The target is a SnoaL-like domain-containing protein from Devosiaceae, and the sequence used here may be just one domain of it.

Target sequence: MTQLIDVVRAYFRGIEQGDLNAVLDCYWDDAVQIEWPNRLKAKGDRRGIAQLAADFGKGRALLSRQSYEVERFAETANYVVVEVLWRGSLAMPVGKLAAGNEMVAHSSIAFDFRDGRITSQRNYDCFEEF

Starting binder, a helical minibinder of 80 residues: SRRRRRRLRRQAIAILRILASDPGLRSRFRKVRRNIRRLLRRLRRAARRGDDEDEEEIADELEEFLDEVYIELLQEAIIM

Computed backbone of the complex, before any changes:
């Protein structure tokens, strides 16, 4: 039986590699992604999978690289929560950050599953100052 | 200064390329693209006139505007 954490790792790898199909394969097509309010997105965000697909390429132009380091996780029958260190390399300067510098977030991400695919995702993103 | 002007022009061109890369961004940011080009023209004209005070004021305006646009793009398009 495939562990649900392996689906989460495939999701992160898909983001890191810019592989939209790999990312979409992790979800049911009616799944919802929520980003709770944070330093980058003061009101948070809510996406269905069609919107996630539409936004995917835009993000790639704005960050030259993204990476996830899974620090720990907990898994139950249809639920995973991970603690991750997220880094996004800026494609151009903003404020006091030069191009090539990183945005950094310490994140907790909760995933609900049905039959091995994500039905709901909730991000708690704690950005370092930028 | 010439170094500052060169840097700001490079940033402006990079943002214009991003805004042109997606039809939705291109349409929604039409006024933004016009303003970037307007500020670049004003900056070039101030530099040719040797008007250092006007050049610095326009450079400040352009830099602030580019920062606002880039932050807005990050807020709309980053997926984590």
């Amino acid at each position: 039986m495939t562990q649900l954490i392996d689906v989460v790792r495939a999701y992160f790898r898909g983001i890191e590699q810019g592989d939209l199909n790999a990312v979409l394969d992790c979800y049911w097509d009616d799944a919802v992604q929520i980003e709770w309010p944070n330093r980058l997105k003061a009101k948070g965000d809510r996406r269905g999978i069609a919107q996630l697909a539409a936004d995917f390429g835009k993000g790639r132009a704005l960050l030259s690289r993204q990476s996830y380091e899974v620090e720990r996780f907990a898994e139950t029958a249809n639920y995973v929560v991970v603690e991750v260190l997220w880094r996004g390399s800026l494609a151009m300067p903003v404020g006091k950050l030069a191009a090539g510098n990183e945005m950094v977030a310490h994140s907790s991400i909760a995933f609900d599953f049905r039959d091995g695919r994500i039905t709901s995702q909730r991000n708690y993103d704690c950005f370092e100052e930028f | 200064s010439r170094r500052r002007r060169r840097r700001l022009r490079r940033q402006a061109i990079a943002i214009l390329r991003i805004l042109a890369s997606d039809p939705g961004l291109r349409s929604r940011f039409r006024k933004v693209r016009r303003n970037i080009r307007r500020l670049l023209r004003r900056l070039r004209r101030a530099a040719r006139r040797g008007d250092d005070e006007d050049e610095e004021e326009i450079a400040d305006e352009l830099e602030e505007f580019l920062d606002e646009v880039y932050i807005e793009l990050l807020q709309e398009a980053i997926i984590m």

The site includes a largely nonpolar surface formed by target L62 and the M92–V94 loop, and a pocket lined by target Y11, E35, Y68, W86 and D125. The binder's third helix lies along that surface, and its C-terminal tail reaches into the pocket. Every structure and binding effect described here comes from computation rather than measurement.

The first variant is Y70M+L73Y+I79W. Binder Y70 lies against target L62 and M92–V94 and hydrogen-bonds to the nearby backbone, L73 touches target L62, and I79 meets target L52, D55 and F56. With these edits, predicted binding weakens. W79 reaches farther, to target Y11, I15 and V23, and Y73 bonds to the target K58 backbone. However, M70 makes none of the tyrosine's hydrogen bonds, and the tail loses backbone bonds to target R47 and Y68. The large indole may be displacing the tail, though the edits cannot be separated.

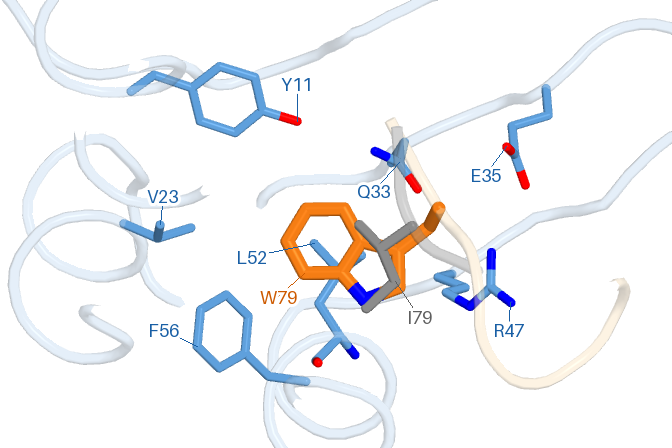
I79W near target Y11, R47, L52 and F56, with the old side chain gray, the new one orange and target residues blue. Here and below, any dashes link polar atoms that lie close in one sampled model; the text follows the consensus of the predictions, so the two can differ.

Y70F removes only the hydroxyl from that tyrosine, which bonds to the backbone of target L62, A91 and M92. It leaves the binder's modelled hold on the target about as it was. F70 still rests against target L62, M92 and V94, so the hydrogen bonds seem to add little, perhaps only repaying the cost of stripping water from the hydroxyl.

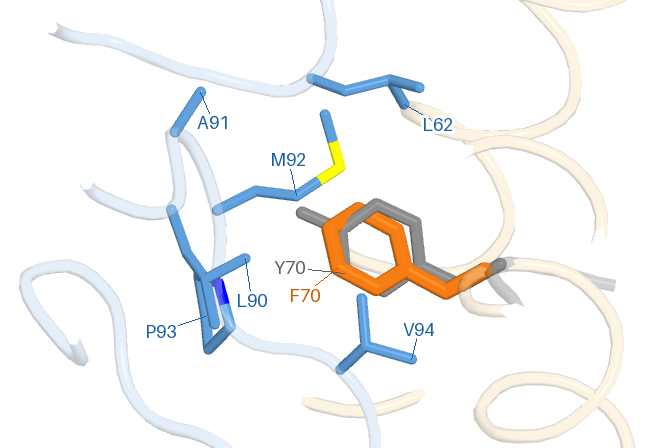
Y70F beside target L62 and the L90–V94 stretch.

Y70H puts a smaller, more polar ring between target L62 and M92–V94. This variant's predicted affinity sinks below the running best, still the starting design. No reliable pose emerges, but histidine is plausibly a poor partner for such greasy neighbors.

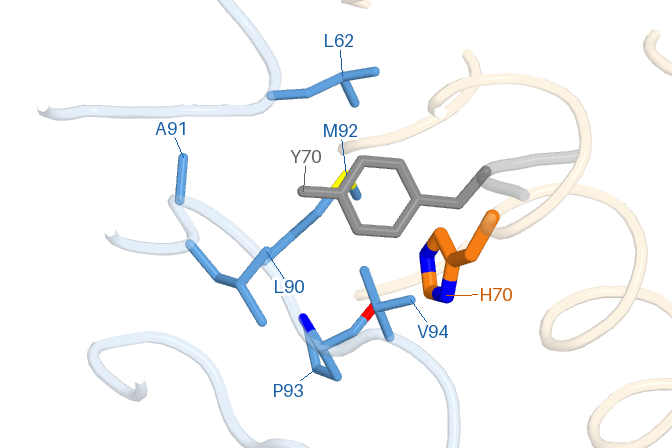
Y70H with target L62, M92, P93 and V94.

Next comes L66F+I79V+M80F. Binder L66 has no steady partner, and I79 touches target L52, D55 and F56. M80 sits against target W86, D125 and F127, with its backbone bonded to target Y11, E35 and Y68. For binding, the combination is predicted to be roughly inconsequential, and it is not kept. F66 stays off the target, V79 trades target F56 for R47, and F80 preserves those backbone bonds, which may be why the tail tolerates the change.

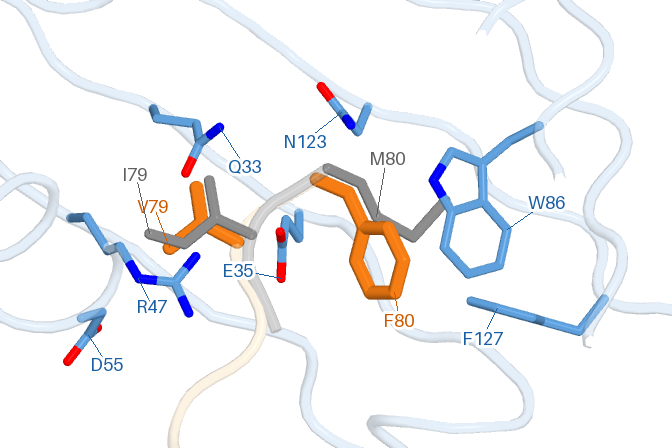
M80F and I79V among target E35, R47, D55, W86 and F127.

In Q11L+I18T+I79R, the outgoing residues touch target P93, A61 and the L52–F56 stretch, respectively. There is reason to expect that these edits make binding weaker. The pose is too uncertain to read. Losing two nonpolar isoleucines, one of them to a charged side chain, could be responsible.

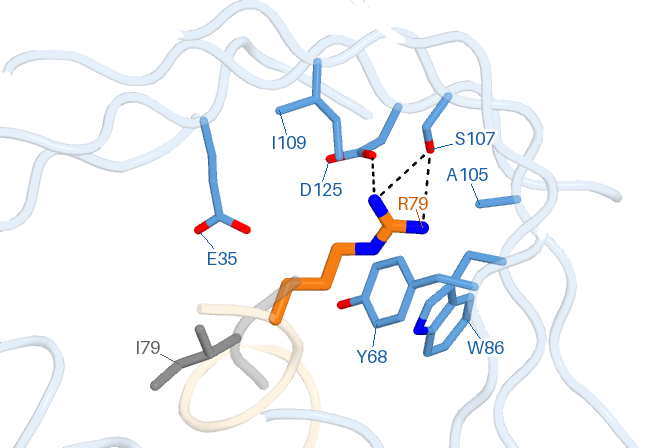
I79R with target E35, Y68, W86 and D125.

A77P alters the end of the third helix, where the alanine touches target K58. With proline there, computed binding weakens sharply, and the binder cannot be placed with confidence. Proline has no amide hydrogen and restricts the backbone, so it probably distorts the turn that steers the tail into the pocket.

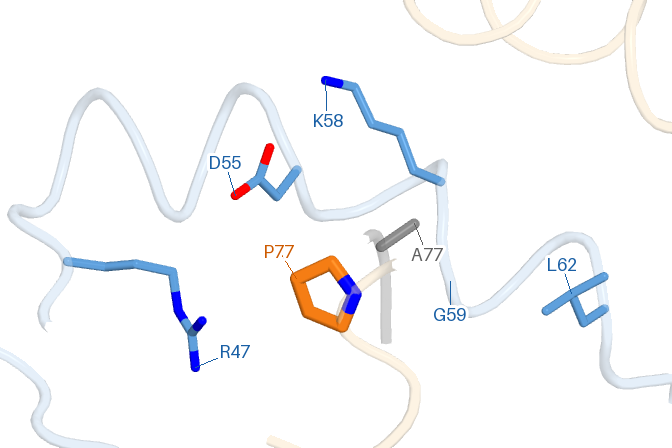
A77P near target D55, K58, G59 and L62.

Q11N+Y70I+L73A shrinks three side chains: Q11 on target P93, Y70 between target L62 and M92–V94, and L73 on target L62. It leaves the predicted hold far tighter, and this variant becomes the running best. N11 adds target M92, I70 settles on target M92 and V94, and A73 only grazes target L62. Elsewhere, binder L74 gains target L90, and binder D22 bonds to the target G59 backbone. Less bulk may let the helices seat better, but no single edit can take the credit.

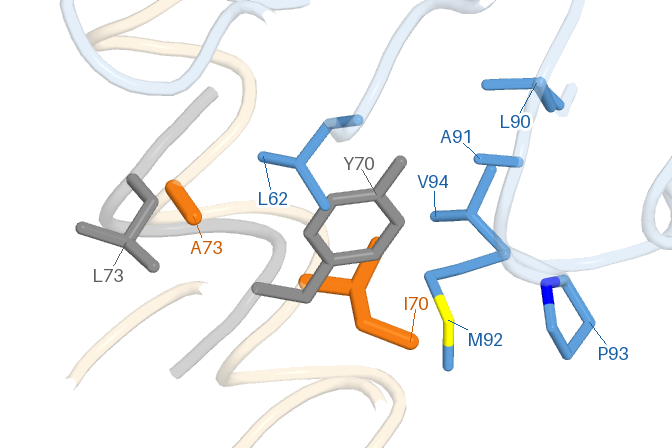
Y70I and L73A facing target L62 and L90–V94.

On this new background, M80F replaces the methionine that lies against target W86 and D125. The variant's modelled affinity falls far below the running best. The ring adds target A105 and F127, but the backbone bond to target Y68 disappears. That bond survived in L66F+I79V+M80F, which suggests that a rigid ring is costly when it shifts the terminal backbone.

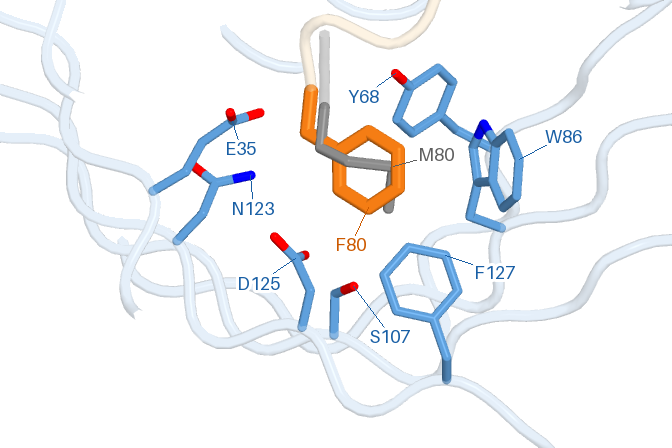
M80F among target E35, Y68, W86, D125 and F127.

I78A trims a side chain that nestles among target L40, L63 and W86, at a residue whose backbone bonds to target K41. For binding, it is predicted to be very harmful. A78 loses all those partners and turns up beside target R47 and D55. The isoleucine seems to be a hydrophobic anchor that keeps the tail in register.

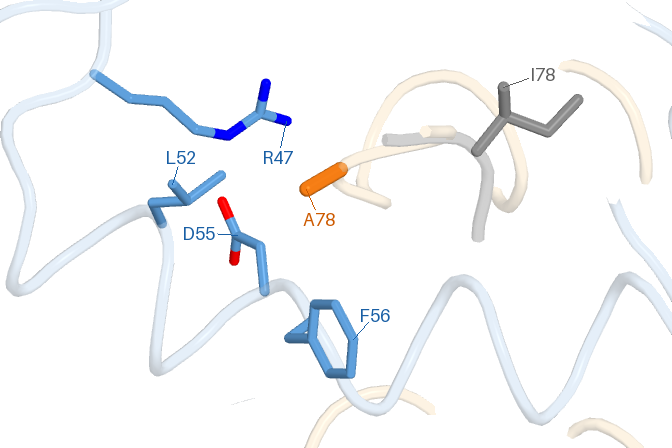
I78A near target R47, L52, D55 and F56, with the old binder laid onto the new pose.

I70F restores a ring where the isoleucine touches target M92 and V94. There is reason to expect that it makes binding much weaker. F70 keeps both partners and adds target L62, so the contacts alone do not explain the loss. Since phenylalanine and tyrosine behaved alike earlier, a compact aliphatic side chain probably fits here better than either ring.

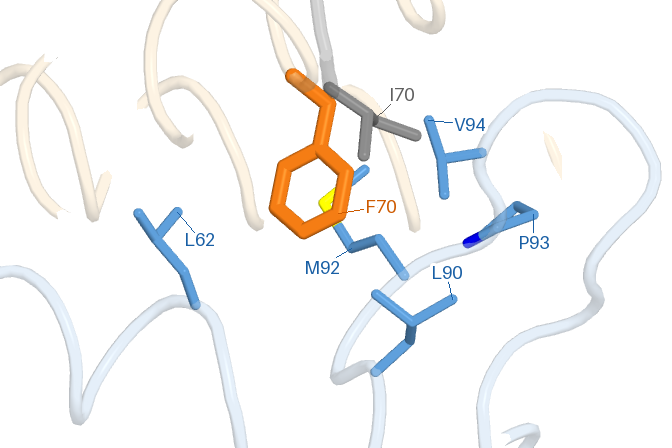
I70F beside target L62, M92 and V94.

L74M changes a leucine surrounded by target L62, L63, L90 and V94. With methionine, predicted binding weakens greatly. M74 reaches target M103 but gives up L90, and binder D67 loses its bond to the target G95 backbone. Branched leucine likely fills this hollow more snugly than a longer, more flexible chain.

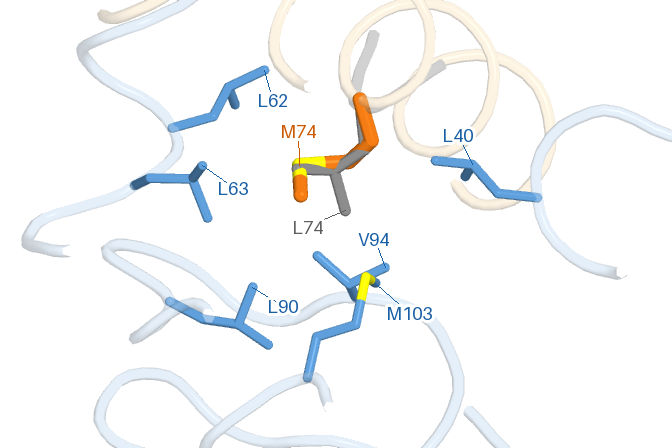
L74M among target L62, L63, L90, V94 and M103.

I71F enlarges a residue whose only partner is target V94. It leaves the computed hold tighter, and this variant takes over as the running best. F71 keeps target V94 and extends to L40 and F130. The ring apparently spans nonpolar surface that isoleucine was too short to cover.

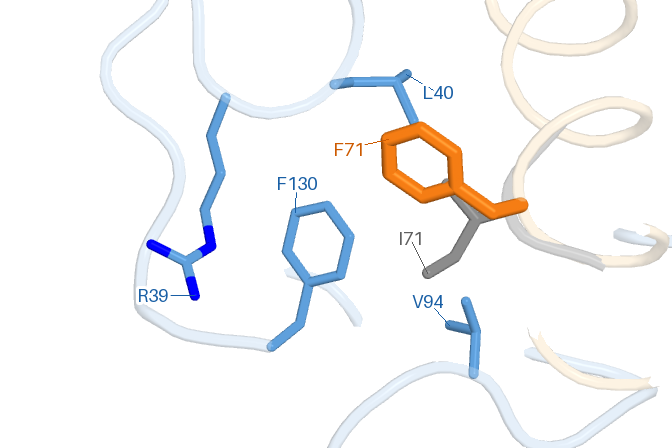
I71F with target R39, L40, V94 and F130.

R26K+I78A+M80F combines an edit at R26, which has no lasting target contact, with edits at I78, on target L40, L63 and W86, and M80, on target W86 and D125. Its predicted affinity drops below the running best. K26 makes no steady contact either, A78 moves to target R47 and D55, and F80 loses the backbone bonds to target E35 and Y68. The loss is milder than either tail edit caused alone on the previous background, which the contacts do not explain.

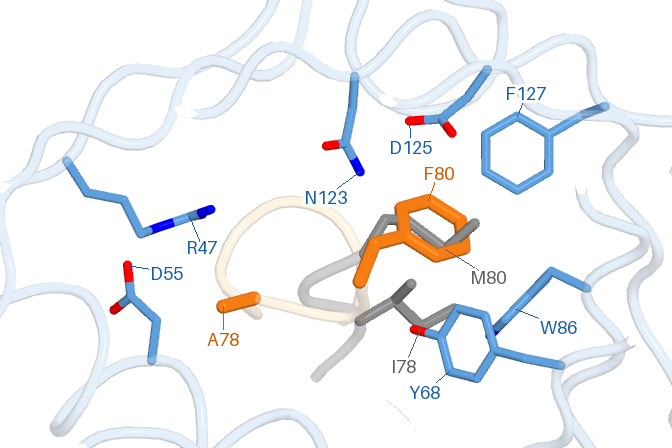
M80F and I78A with target R47, D55, Y68, W86 and F127.

L66F+I70F+M80F puts phenylalanine in place of the uninvolved L66, of I70 on target M92–V94, and of M80 on target W86 and D125. For binding, the set is predicted to be severely harmful. The model finds no dependable pose, but the result agrees with the separate losses from I70F and M80F.

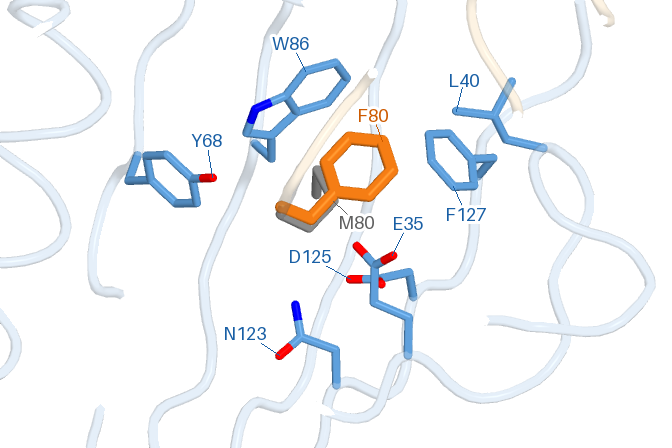
M80F near target E35, Y68, W86 and D125.

In N11L+D22N+M80L, the old N11 touches target P93, D22 bonds to the target G59 backbone, and M80 occupies the pocket by target W86. There is reason to expect much weaker binding. L11 keeps target P93, but N22 loses the G59 bond and merely brushes that loop. L80 retains the backbone bond to target Y68 while losing those to Y11 and E35. Either polar loss could account for the drop.

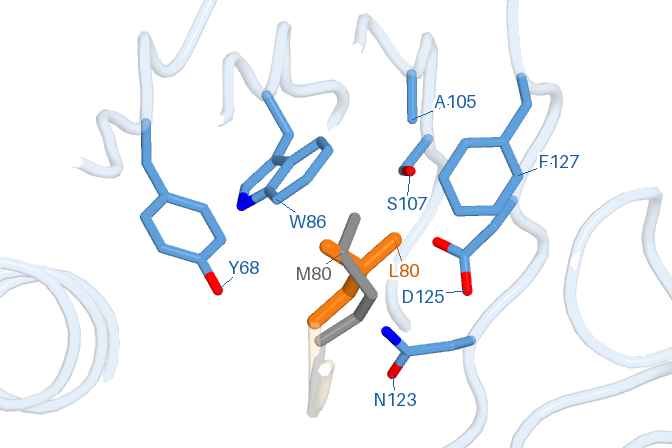
M80L among target Y68, W86, D125 and F127.

D22T+I70T+F71H changes the aspartate bonded to target G59, the isoleucine on target M92–V94 and the ring on target L40, V94 and F130. With these edits, modelled binding weakens. T22 touches target A61 instead of G59, T70 loses target P93, and H71 bonds to the target L40 backbone but lets go of V94. That new bond probably cannot offset the lost one and the added polarity on a hydrophobic face.

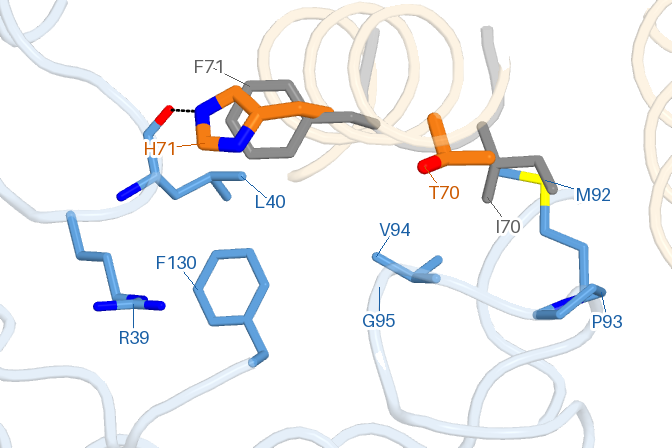
F71H and I70T with target L40, M92, P93, V94 and F130.

M80F is now tried alone on the F71 background, where the methionine still lies against target W86 and D125. It leaves the predicted hold far looser. F80 again gains target F127 and forfeits the backbone bond to Y68, supporting the idea that the position of the terminal backbone matters more than added ring contact.

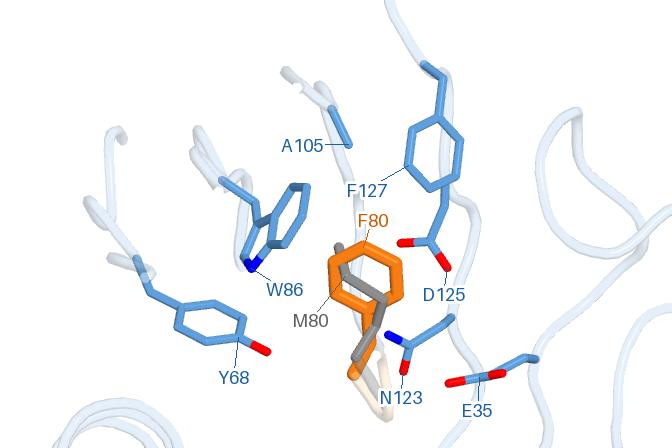
M80F with target E35, Y68, W86, D125 and F127.

I78A is also tried on this background, removing the side chain held by target L40, L63 and W86. Its computed affinity sinks far below the running best. A78 shifts to target D55 and K58, and binder I79 loses target R47, L52 and D55. Without the isoleucine, the neighboring residue seems to slip out of place as well.

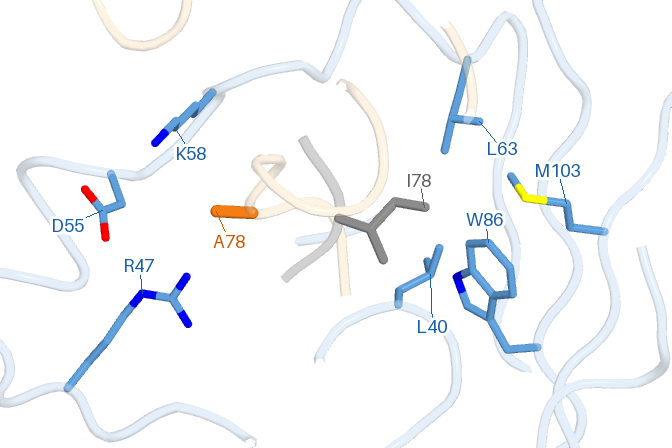
I78A with target L40, D55, K58, L63 and W86.

The best design overall carries Q11N+Y70I+I71F+L73A. It has a confidently modelled interface and is predicted to bind far better than the starting design.

Final binder: SRRRRRRLRRNAIAILRILASDPGLRSRFRKVRRNIRRLLRRLRRAARRGDDEDEEEIADELEEFLDEVIFEALQEAIIM

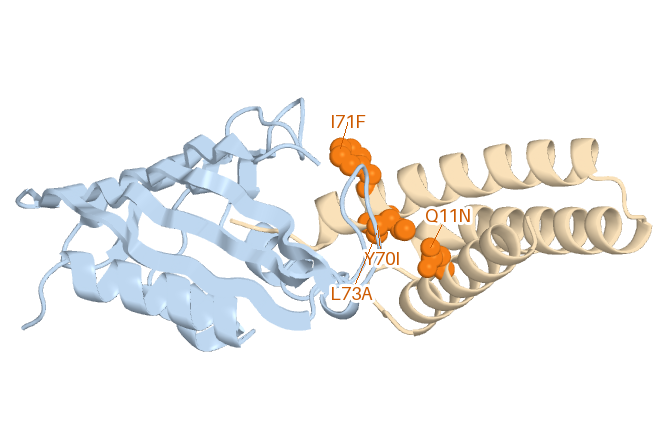
The whole final complex, with the target pale blue, the binder pale orange and the side chains that differ from the start as orange spheres.

The predictions favor a binder whose third helix presents nonpolar side chains of well-matched size: compact isoleucine at 70 against target M92–V94, phenylalanine at 71 across target L40, V94 and F130, and leucine at 74 by target L62 and L90. In the tail, they favor isoleucine at 78 against target L40, L63 and W86, and methionine at 80, with its backbone bonded to target Y11, E35 and Y68. Asparagine at 11, aspartate at 22, alanine at 73 and isoleucine at 79 belong to the best design, but those positions were only edited in combination, so their roles are less certain.

The predictions argue against a ring at 70, methionine at 74, proline at 77, alanine at 78 and, in most settings, phenylalanine at 80. Extra contacts are worth little when they come at the cost of the helix's close fit or the tail's backbone hydrogen bonds.